# Side-chain swaps in a nanobody against ArsR

The starting design was a nanobody (VHH) modelled with all three CDR loops against a mostly helical surface of the regulatory protein ArsR from Halanaerobium. All structures and binding outcomes here were computed, and none was measured.

Target sequence: MTFFTSDKSSKIIEKNSAVLEEEAELLKALAHPVRLTIVKGLLAEEGCNVSEMQQCLDIPQSTLSQHLAKLRDAGILKSERNGLERHYFVVNDKAIKIIKTLSELEYSKEE

Starting nanobody: EVQLLESGGGEVQPGGSLRLSCAASGFTVSKSAMSWYRQAPGKQREWVSTIDANDLTLYAESVKGRFTISRDNAKNTLYLQMSSLRAEDTAVYYCAKLSFFQWLTGDPDNAYWGQGTLVTVKP

This is the structural model for those sequences.
Amino acid sequence: MTFFTSDKSSKIIEKNSAVLEEEAELLKALAHPVRLTIVKGLLAEEGCNVSEMQQCLDIPQSTLSQHLAKLRDAGILKSERNGLERHYFVVNDKAIKIIKTLSELEYSKEE
Amino acid sequence: EVQLLESGGGEVQPGGSLRLSCAASGFTVSKSAMSWYRQAPGKQREWVSTIDANDLTLYAESVKGRFTISRDNAKNTLYLQMSSLRAEDTAVYYCAKLSFFQWLTGDPDNAYWGQGTLVTVKP
Repeated sequence: MTFFTSDKSSKIIEKNSAVLEEEAELLKALAHPVRLTIVKGLLAEEGCNVSEMQQCLDIPQSTLSQHLAKLRDAGILKSERNGLERHYFVVNDKAIKIIKTLSELEYSKEE
Repeated sequence: EVQLLESGGGEVQPGGSLRLSCAASGFTVSKSAMSWYRQAPGKQREWVSTIDANDLTLYAESVKGRFTISRDNAKNTLYLQMSSLRAEDTAVYYCAKLSFFQWLTGDPDNAYWGQGTLVTVKP
């Protein structure tokens, strides 16, 4: 990848670089089969708790917690306390659109 | 306890319309992935349509443009509006609550199914 470094190009690249860095971090957070699965499931059905995810994904709770933390730190998920349970929600519009596109493409192949 | 009850099936002429309903209890339809499946005599059950908690709607190619999935949150009810019906649409139609996570495990025993409603499109 080649960048221009003139004064005018530096301002344009700096502006685009900030957006591209945010988008790259978003994509990095999604770039794992377990994290893709978590986000797809949370978009498809609200209110999945950690125990339910762990059972379906068949992974240790500590591993699941690390994945959830990565998605939360990237601004993809937020959590809310509901009584003694913690529930997760997908809150990033770009992540929502990426995952919806992937799901649409997957189902269109059933033709 | 999760319960699903389909209704609205019947006999119809080709080109006709029917609306299927699925009354749900024990969970909130608007927060779930909800699907319609159908099974013709002697064939395997096949997916028809899905609506998810984020309002994504998906259709099998064979029904695109003719069927519309929807829900009424106040009535906790899932619908399938069927139009331009053809003989090949004759089947028992099933409402299903099958989460994405359950689908991925390949564990159909965790899916919740209704009893089905028969749609017959006369030749």

Numbering runs sequentially along each chain, with no antibody scheme. The binder's A33 and A53 made backbone hydrogen bonds with target A44, near a helix end. In CDR3, F100 and F101 lay around target G41, while the binder's W47 and L58 rested against target Y107.

## Candidate 1: K to S at position 31, N to W at position 54

K31 in CDR1 shared a backbone hydrogen bond with target E46. N54 in CDR2 touched target L43 and hydrogen-bonded to K100. Together, the swaps were predicted to weaken binding greatly. No reliable pose emerged, so crowding by the bulky tryptophan remained a guess.

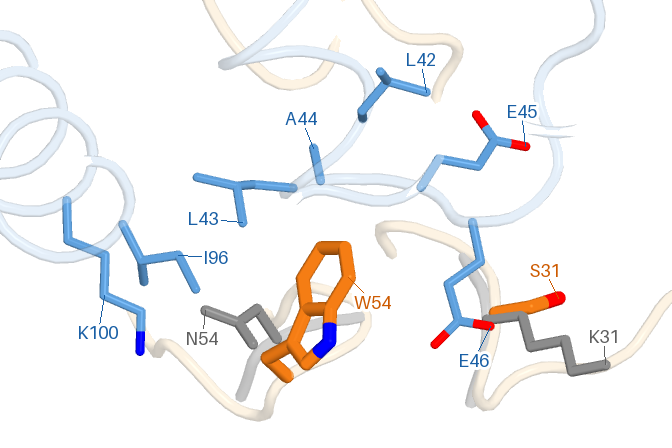
Swaps N54W and K31S overlaid on the earlier pose near target L43, E46 and K100, with old side chains gray, new ones orange and target residues blue. Here and below, any dashes link polar atoms that lie close in one sampled model; the text counts only contacts that most of the models share.

## Candidate 2: A to S at position 53, S to E at position 99

Binder A53 bonded to the backbone of target A44, and S99 in CDR3 grazed target E45. With these swaps, the modelled complex seemed far more loosely bound. Its geometry was uncertain, though the new glutamate may have repelled target E45.

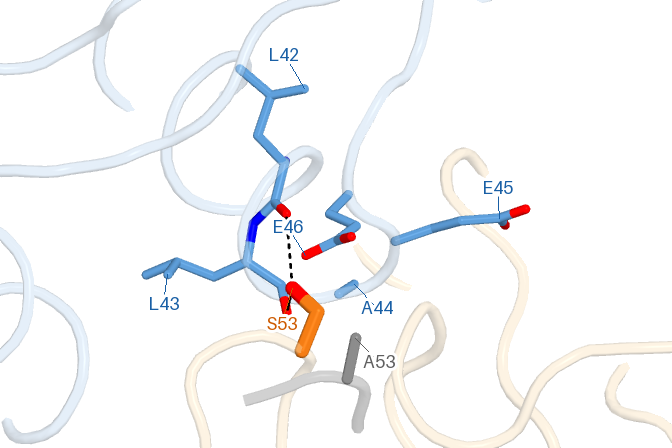
The A53S swap beside target A44, E45 and E46.

## Candidate 3: N to E at position 54, S to K at position 99

Binder N54 met target L43 and K100, while binder S99 sat at the edge of target E45. Against the current lead, this variant lost heavily on predicted affinity. Both new charges looked complementary to the nearby target residues, but no dependable pose supported such pairing.

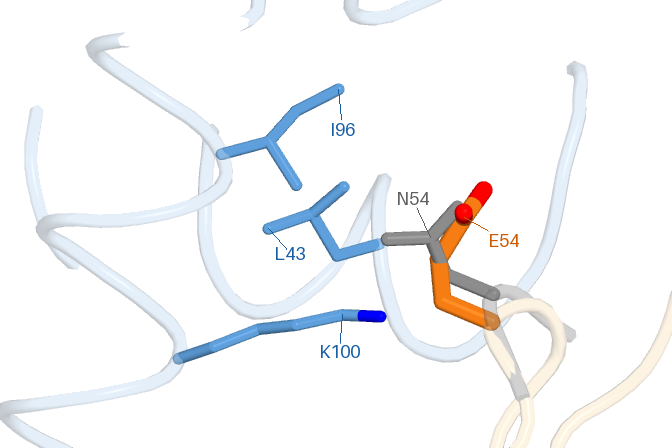
The N54E swap near target L43, I96 and K100.

## Candidate 4: A to M at position 33, F to L at position 100

A33 in CDR1 sat against target A44, and binder F100 covered target K40 and G41. The pair of swaps sharply weakened computed binding. The nanobody could not be placed with confidence. Leucine may have covered the helix less well than a flat ring.

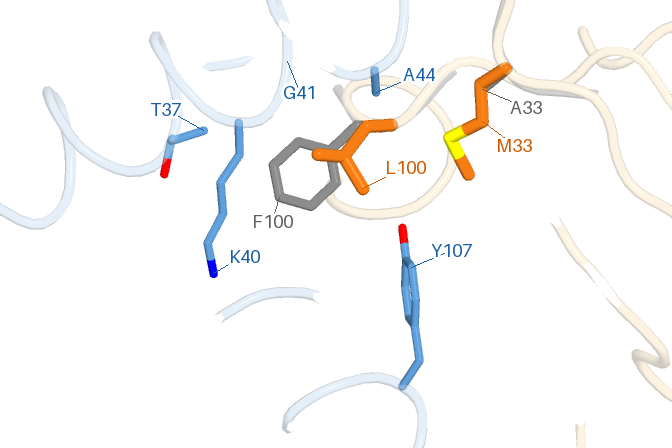
Swaps F100L and A33M with target K40, G41 and A44.

## Candidate 5: L to Q at position 56, F to I at position 101

L56 in CDR2 leaned on target K100 and E104. Binder F101 filled a largely nonpolar target patch of T37, I38, G41, C48, M53 and C56. With both swaps, the predicted complex seemed looser. No clear pose resulted, but reduced hydrophobic surface was a plausible cause.

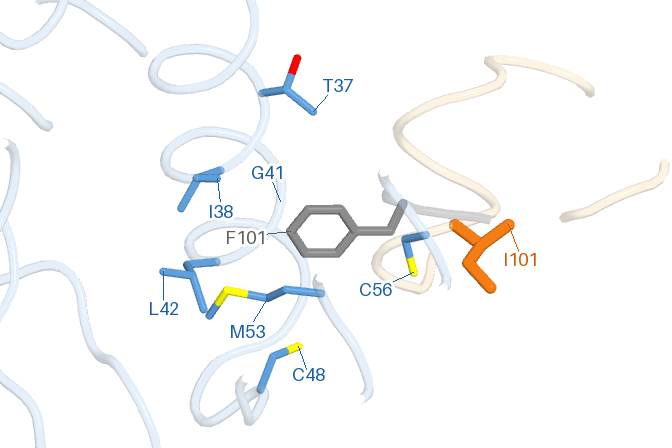
The F101I swap among target T37, G41, M53 and C56.

## Candidate 6: K to S at position 31, A to Q at position 33

These CDR1 residues made backbone hydrogen bonds with target E46 and A44, respectively. The variant fell far behind the current lead on predicted affinity. Such bonds can in principle survive a side-chain change, and without a trustworthy pose the loss went unexplained.

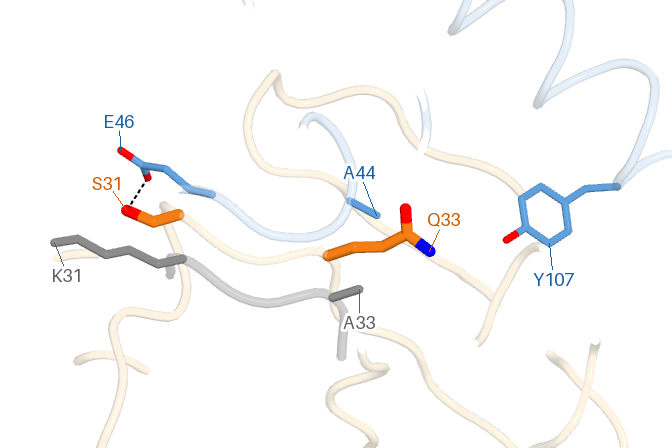
Swaps K31S and A33Q near target A44, E46 and Y107.

## Candidate 7: D to I at position 52, L to K at position 104

D52 in CDR2 touched target A44, and L104 in CDR3 only brushed target T37. These swaps were predicted to weaken binding. The placement was too uncertain to implicate either the branched isoleucine or the added positive charge.

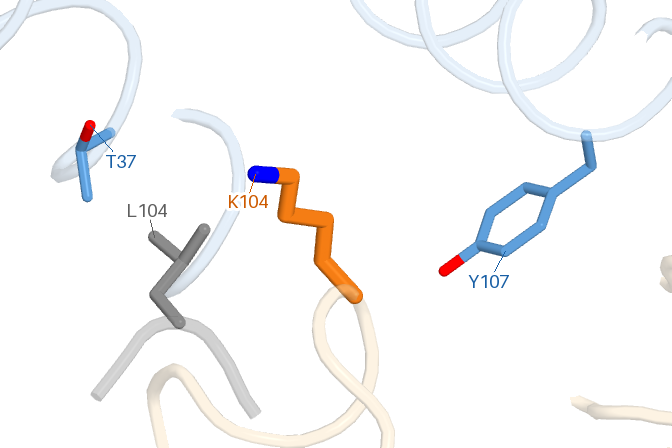
The L104K swap overlaid on the earlier pose, with target T37 and Y107.

## Candidate 8: A to M at position 33, D to W at position 52

Binder A33 and D52 both contacted only A44 on the target. With these swaps, the modelled complex seemed far more tightly bound, and it became the current lead.

M33 kept the packing and backbone bond to target A44. W52 spread across target K40, L43, A44 and S103, although a salt bridge between binder K97 and target E45 disappeared. Burying a broad indole in place of a small acid probably helped. M33 had also appeared in the unfavorable candidate 4, but neither swap was tested alone.

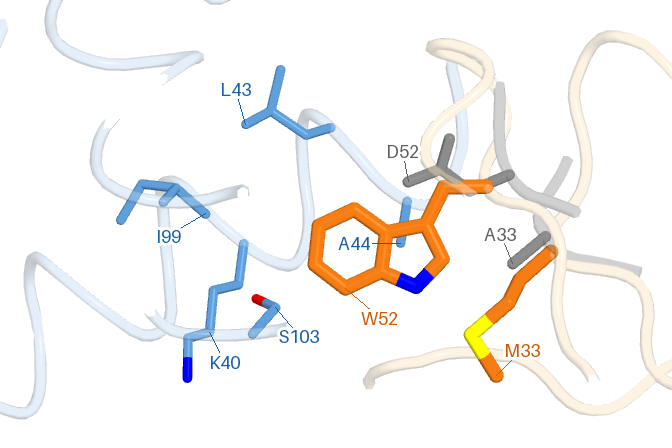
Swaps D52W and A33M against target K40, L43, A44 and S103.

## Candidate 9: A to F at position 53, L to S at position 58

In the new lead's CDR2, A53 still bonded to target A44, and L58 touched target Y107. Against that lead, the variant lost badly on predicted affinity. It had no convincing pose. Phenylalanine may have crowded the backbone pairing, or serine may have given up useful packing.

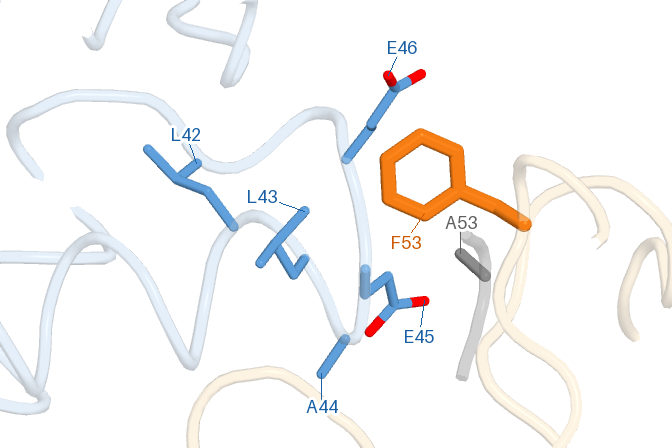
The A53F swap beside target L43, A44 and E45.

## Candidate 10: L to F at position 58, T to R at position 105

Binder L58 reached only target Y107, and T105 in CDR3 had no consistent partner. The swaps strengthened computed binding, and both joined M33 and W52 in the current lead.

F58 lay along target S103, E104 and Y107, while binder L56 lost contact with E104. R105 touched target C56 and hydrogen-bonded to the backbone of Q55 and C56. The wider ring and arginine's long reach toward backbone carbonyls could each have contributed.

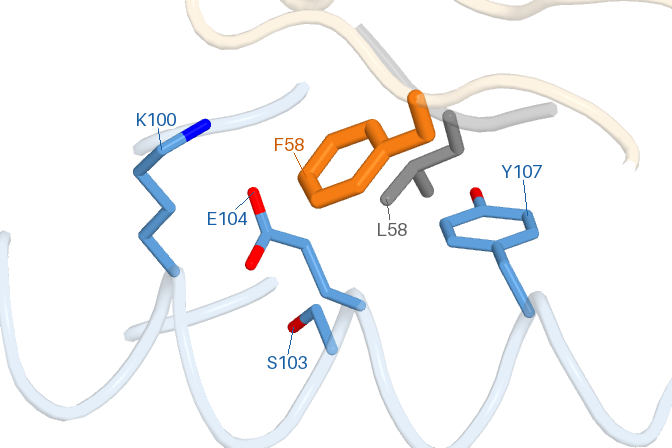
The L58F swap alongside target S103, E104 and Y107.

## Candidate 11: A to G at position 53, L to I at position 56

Binder A53 bonded to target A44 and now touched E45, while binder L56 rested on target K100. With these swaps, the predicted complex seemed more loosely bound. G53 kept the backbone bond but lost the E45 contact, and I56 still met K100. The missing methyl, a more flexible loop or isoleucine's branching might have been responsible.

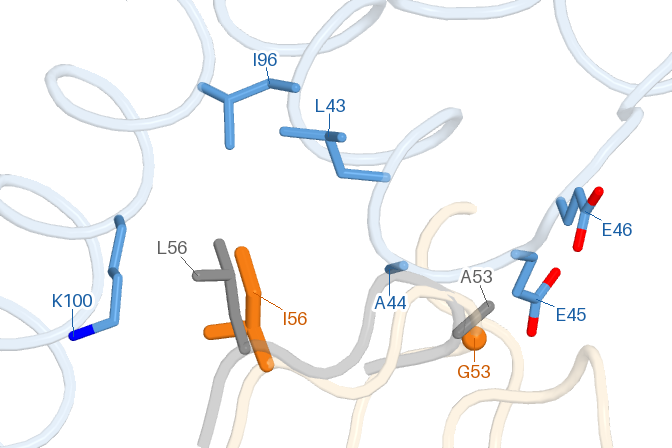
Swaps A53G and L56I near target A44, E45 and K100.

## Candidate 12: M to L at position 33, L to I at position 56

Binder M33 packed and hydrogen-bonded at target A44, and binder L56 touched target K100. Against the current lead, this variant lost on predicted affinity.

L33 merely skimmed target A44 and E45, without the backbone bond, and binder W52 lost target S103. Branched leucine may have fitted less well than flexible methionine. I56 kept its contact but was shared with candidate 11, so it could have contributed to both losses.

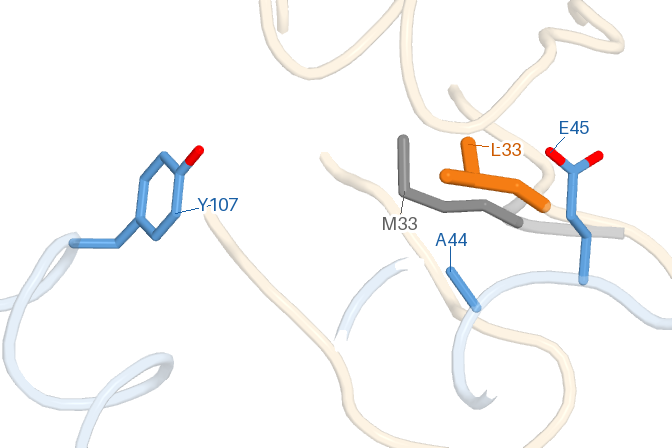
The M33L swap with target A44, E45 and Y107.

## Candidate 13: A to R at position 53, F to Y at position 101

Binder A53 met target A44 and E45, and binder F101 nestled among target T37, G41, C56 and L57. The swaps were predicted to weaken binding.

R53 kept the backbone bond and touched target E45 and E46, and binder K31 gained a salt bridge to E46. However, Y101 contacted only target C48 and C56. Its hydroxyl may have suited the nonpolar patch poorly, shifting the ring and outweighing those gains.

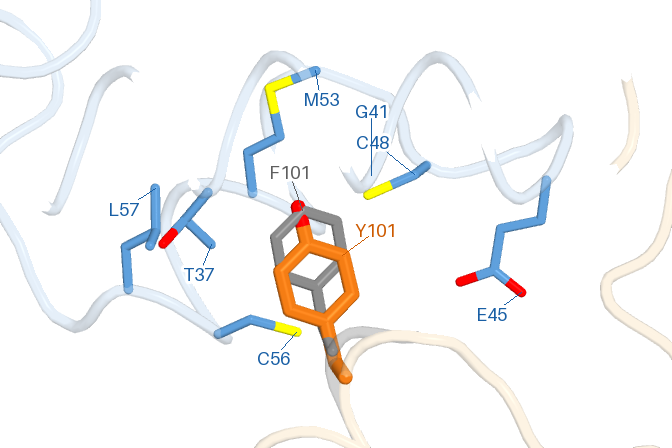
The F101Y swap among target T37, G41, C48, C56 and L57.

## Candidate 14: N to I at position 54, F to H at position 100

Binder N54 touched target L43 and shared a backbone hydrogen bond with it. Binder F100 covered target K40, G41 and A44, with a backbone bond to E45. With these swaps, the modelled complex seemed looser. I54 stayed against L43 but lost the bond, while H100 kept the old ring's contacts. The missing bond or histidine's greater polarity could explain the decline.

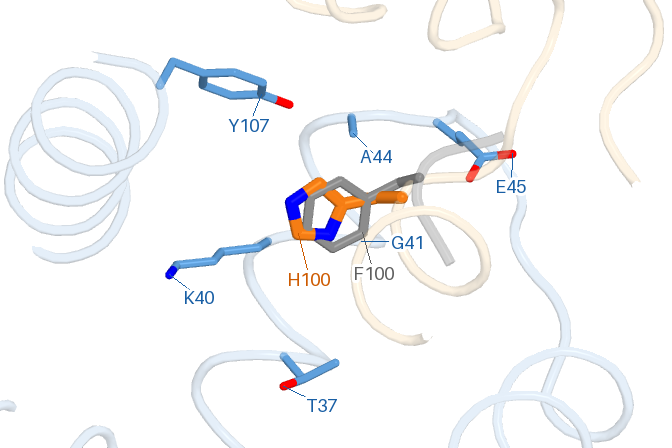
The F100H swap beside target K40, G41, A44 and E45.

## Candidate 15: W to F at position 52, N to Q at position 54

Binder W52 spanned target K40, L43, A44, I99 and S103 and hydrogen-bonded to Y107. Binder N54 paired with target L43. The variant trailed the current lead by a wide margin in predicted affinity.

Q54 preserved the L43 contacts, but F52 reached only target L43, A44 and Y107, with no hydrogen bond. Binder F101 also lost target T37, while binder L56 gained target I96. The likeliest cause was that phenylalanine lacks both the indole's breadth and its NH donor.

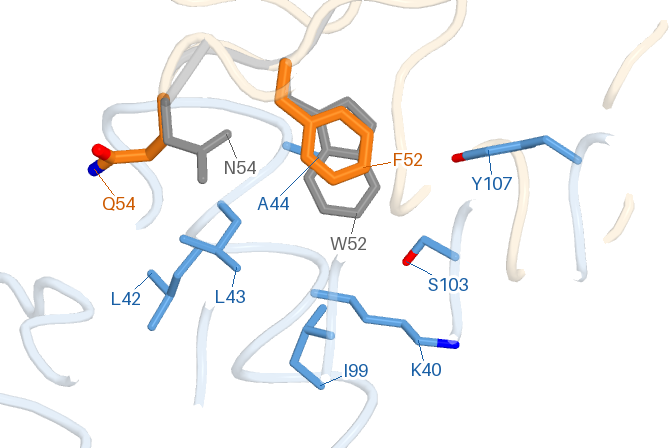
Swaps W52F and N54Q with target K40, L43, I99, S103 and Y107.

## Candidate 16: F to M at position 58, F to N at position 101

Binder F58 lay on target S103, E104 and Y107, and binder F101 on target T37, G41, C56 and L57. Replacing both rings weakened computed binding. M58 kept the same partners, whereas N101 retained only C56. A small polar amide probably left the patch uncovered. New packing of binder W47 on target S108 and a salt bridge from binder K64 to target E104 did not compensate.

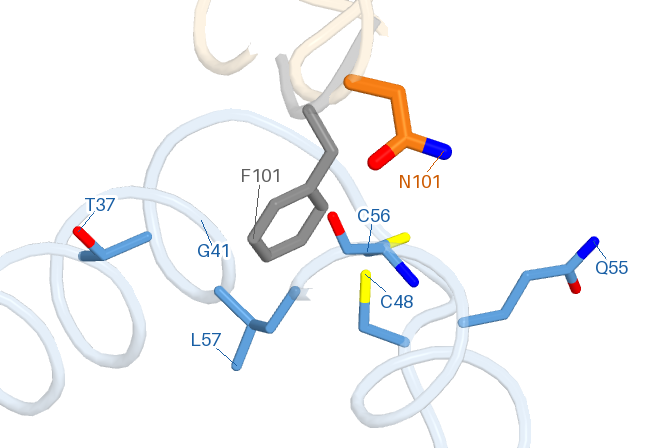
The F101N swap near target T37, G41, C56 and L57.

## The final design and what the target favors

Candidate 10 was the best overall, carrying M33, W52, F58 and R105. Its predicted binding was far stronger than that of the starting design, and its interface was modelled with moderate confidence.

Final sequence: EVQLLESGGGEVQPGGSLRLSCAASGFTVSKSMMSWYRQAPGKQREWVSTIWANDLTFYAESVKGRFTISRDNAKNTLYLQMSSLRAEDTAVYYCAKLSFFQWLRGDPDNAYWGQGTLVTVKP

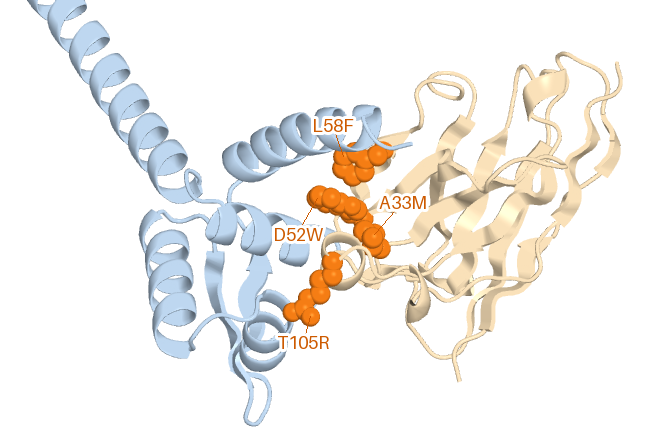
The whole final complex, with the target pale blue, the binder pale orange and the side chains changed from the start shown as orange spheres.

The predictions favored broad aromatic side chains against the target's helices: tryptophan at binder position 52 between target L43 and Y107, and phenylalanine at binder position 101 between target T37 and C56. The best design also set F58 along target S103, E104 and Y107, F100 over target G41, and R105 against the target backbone at Q55 and C56.

Along target L43 to E46, the models favored backbone pairing through binder positions 31, 33, 53 and 54, with flexible methionine at 33 and small alanine at 53. They argued against shrinking the ring at 52, putting smaller or more polar residues at 100 and 101, or trading packing for peripheral salt bridges. Because every candidate carried paired swaps, these single-position preferences remained inferences.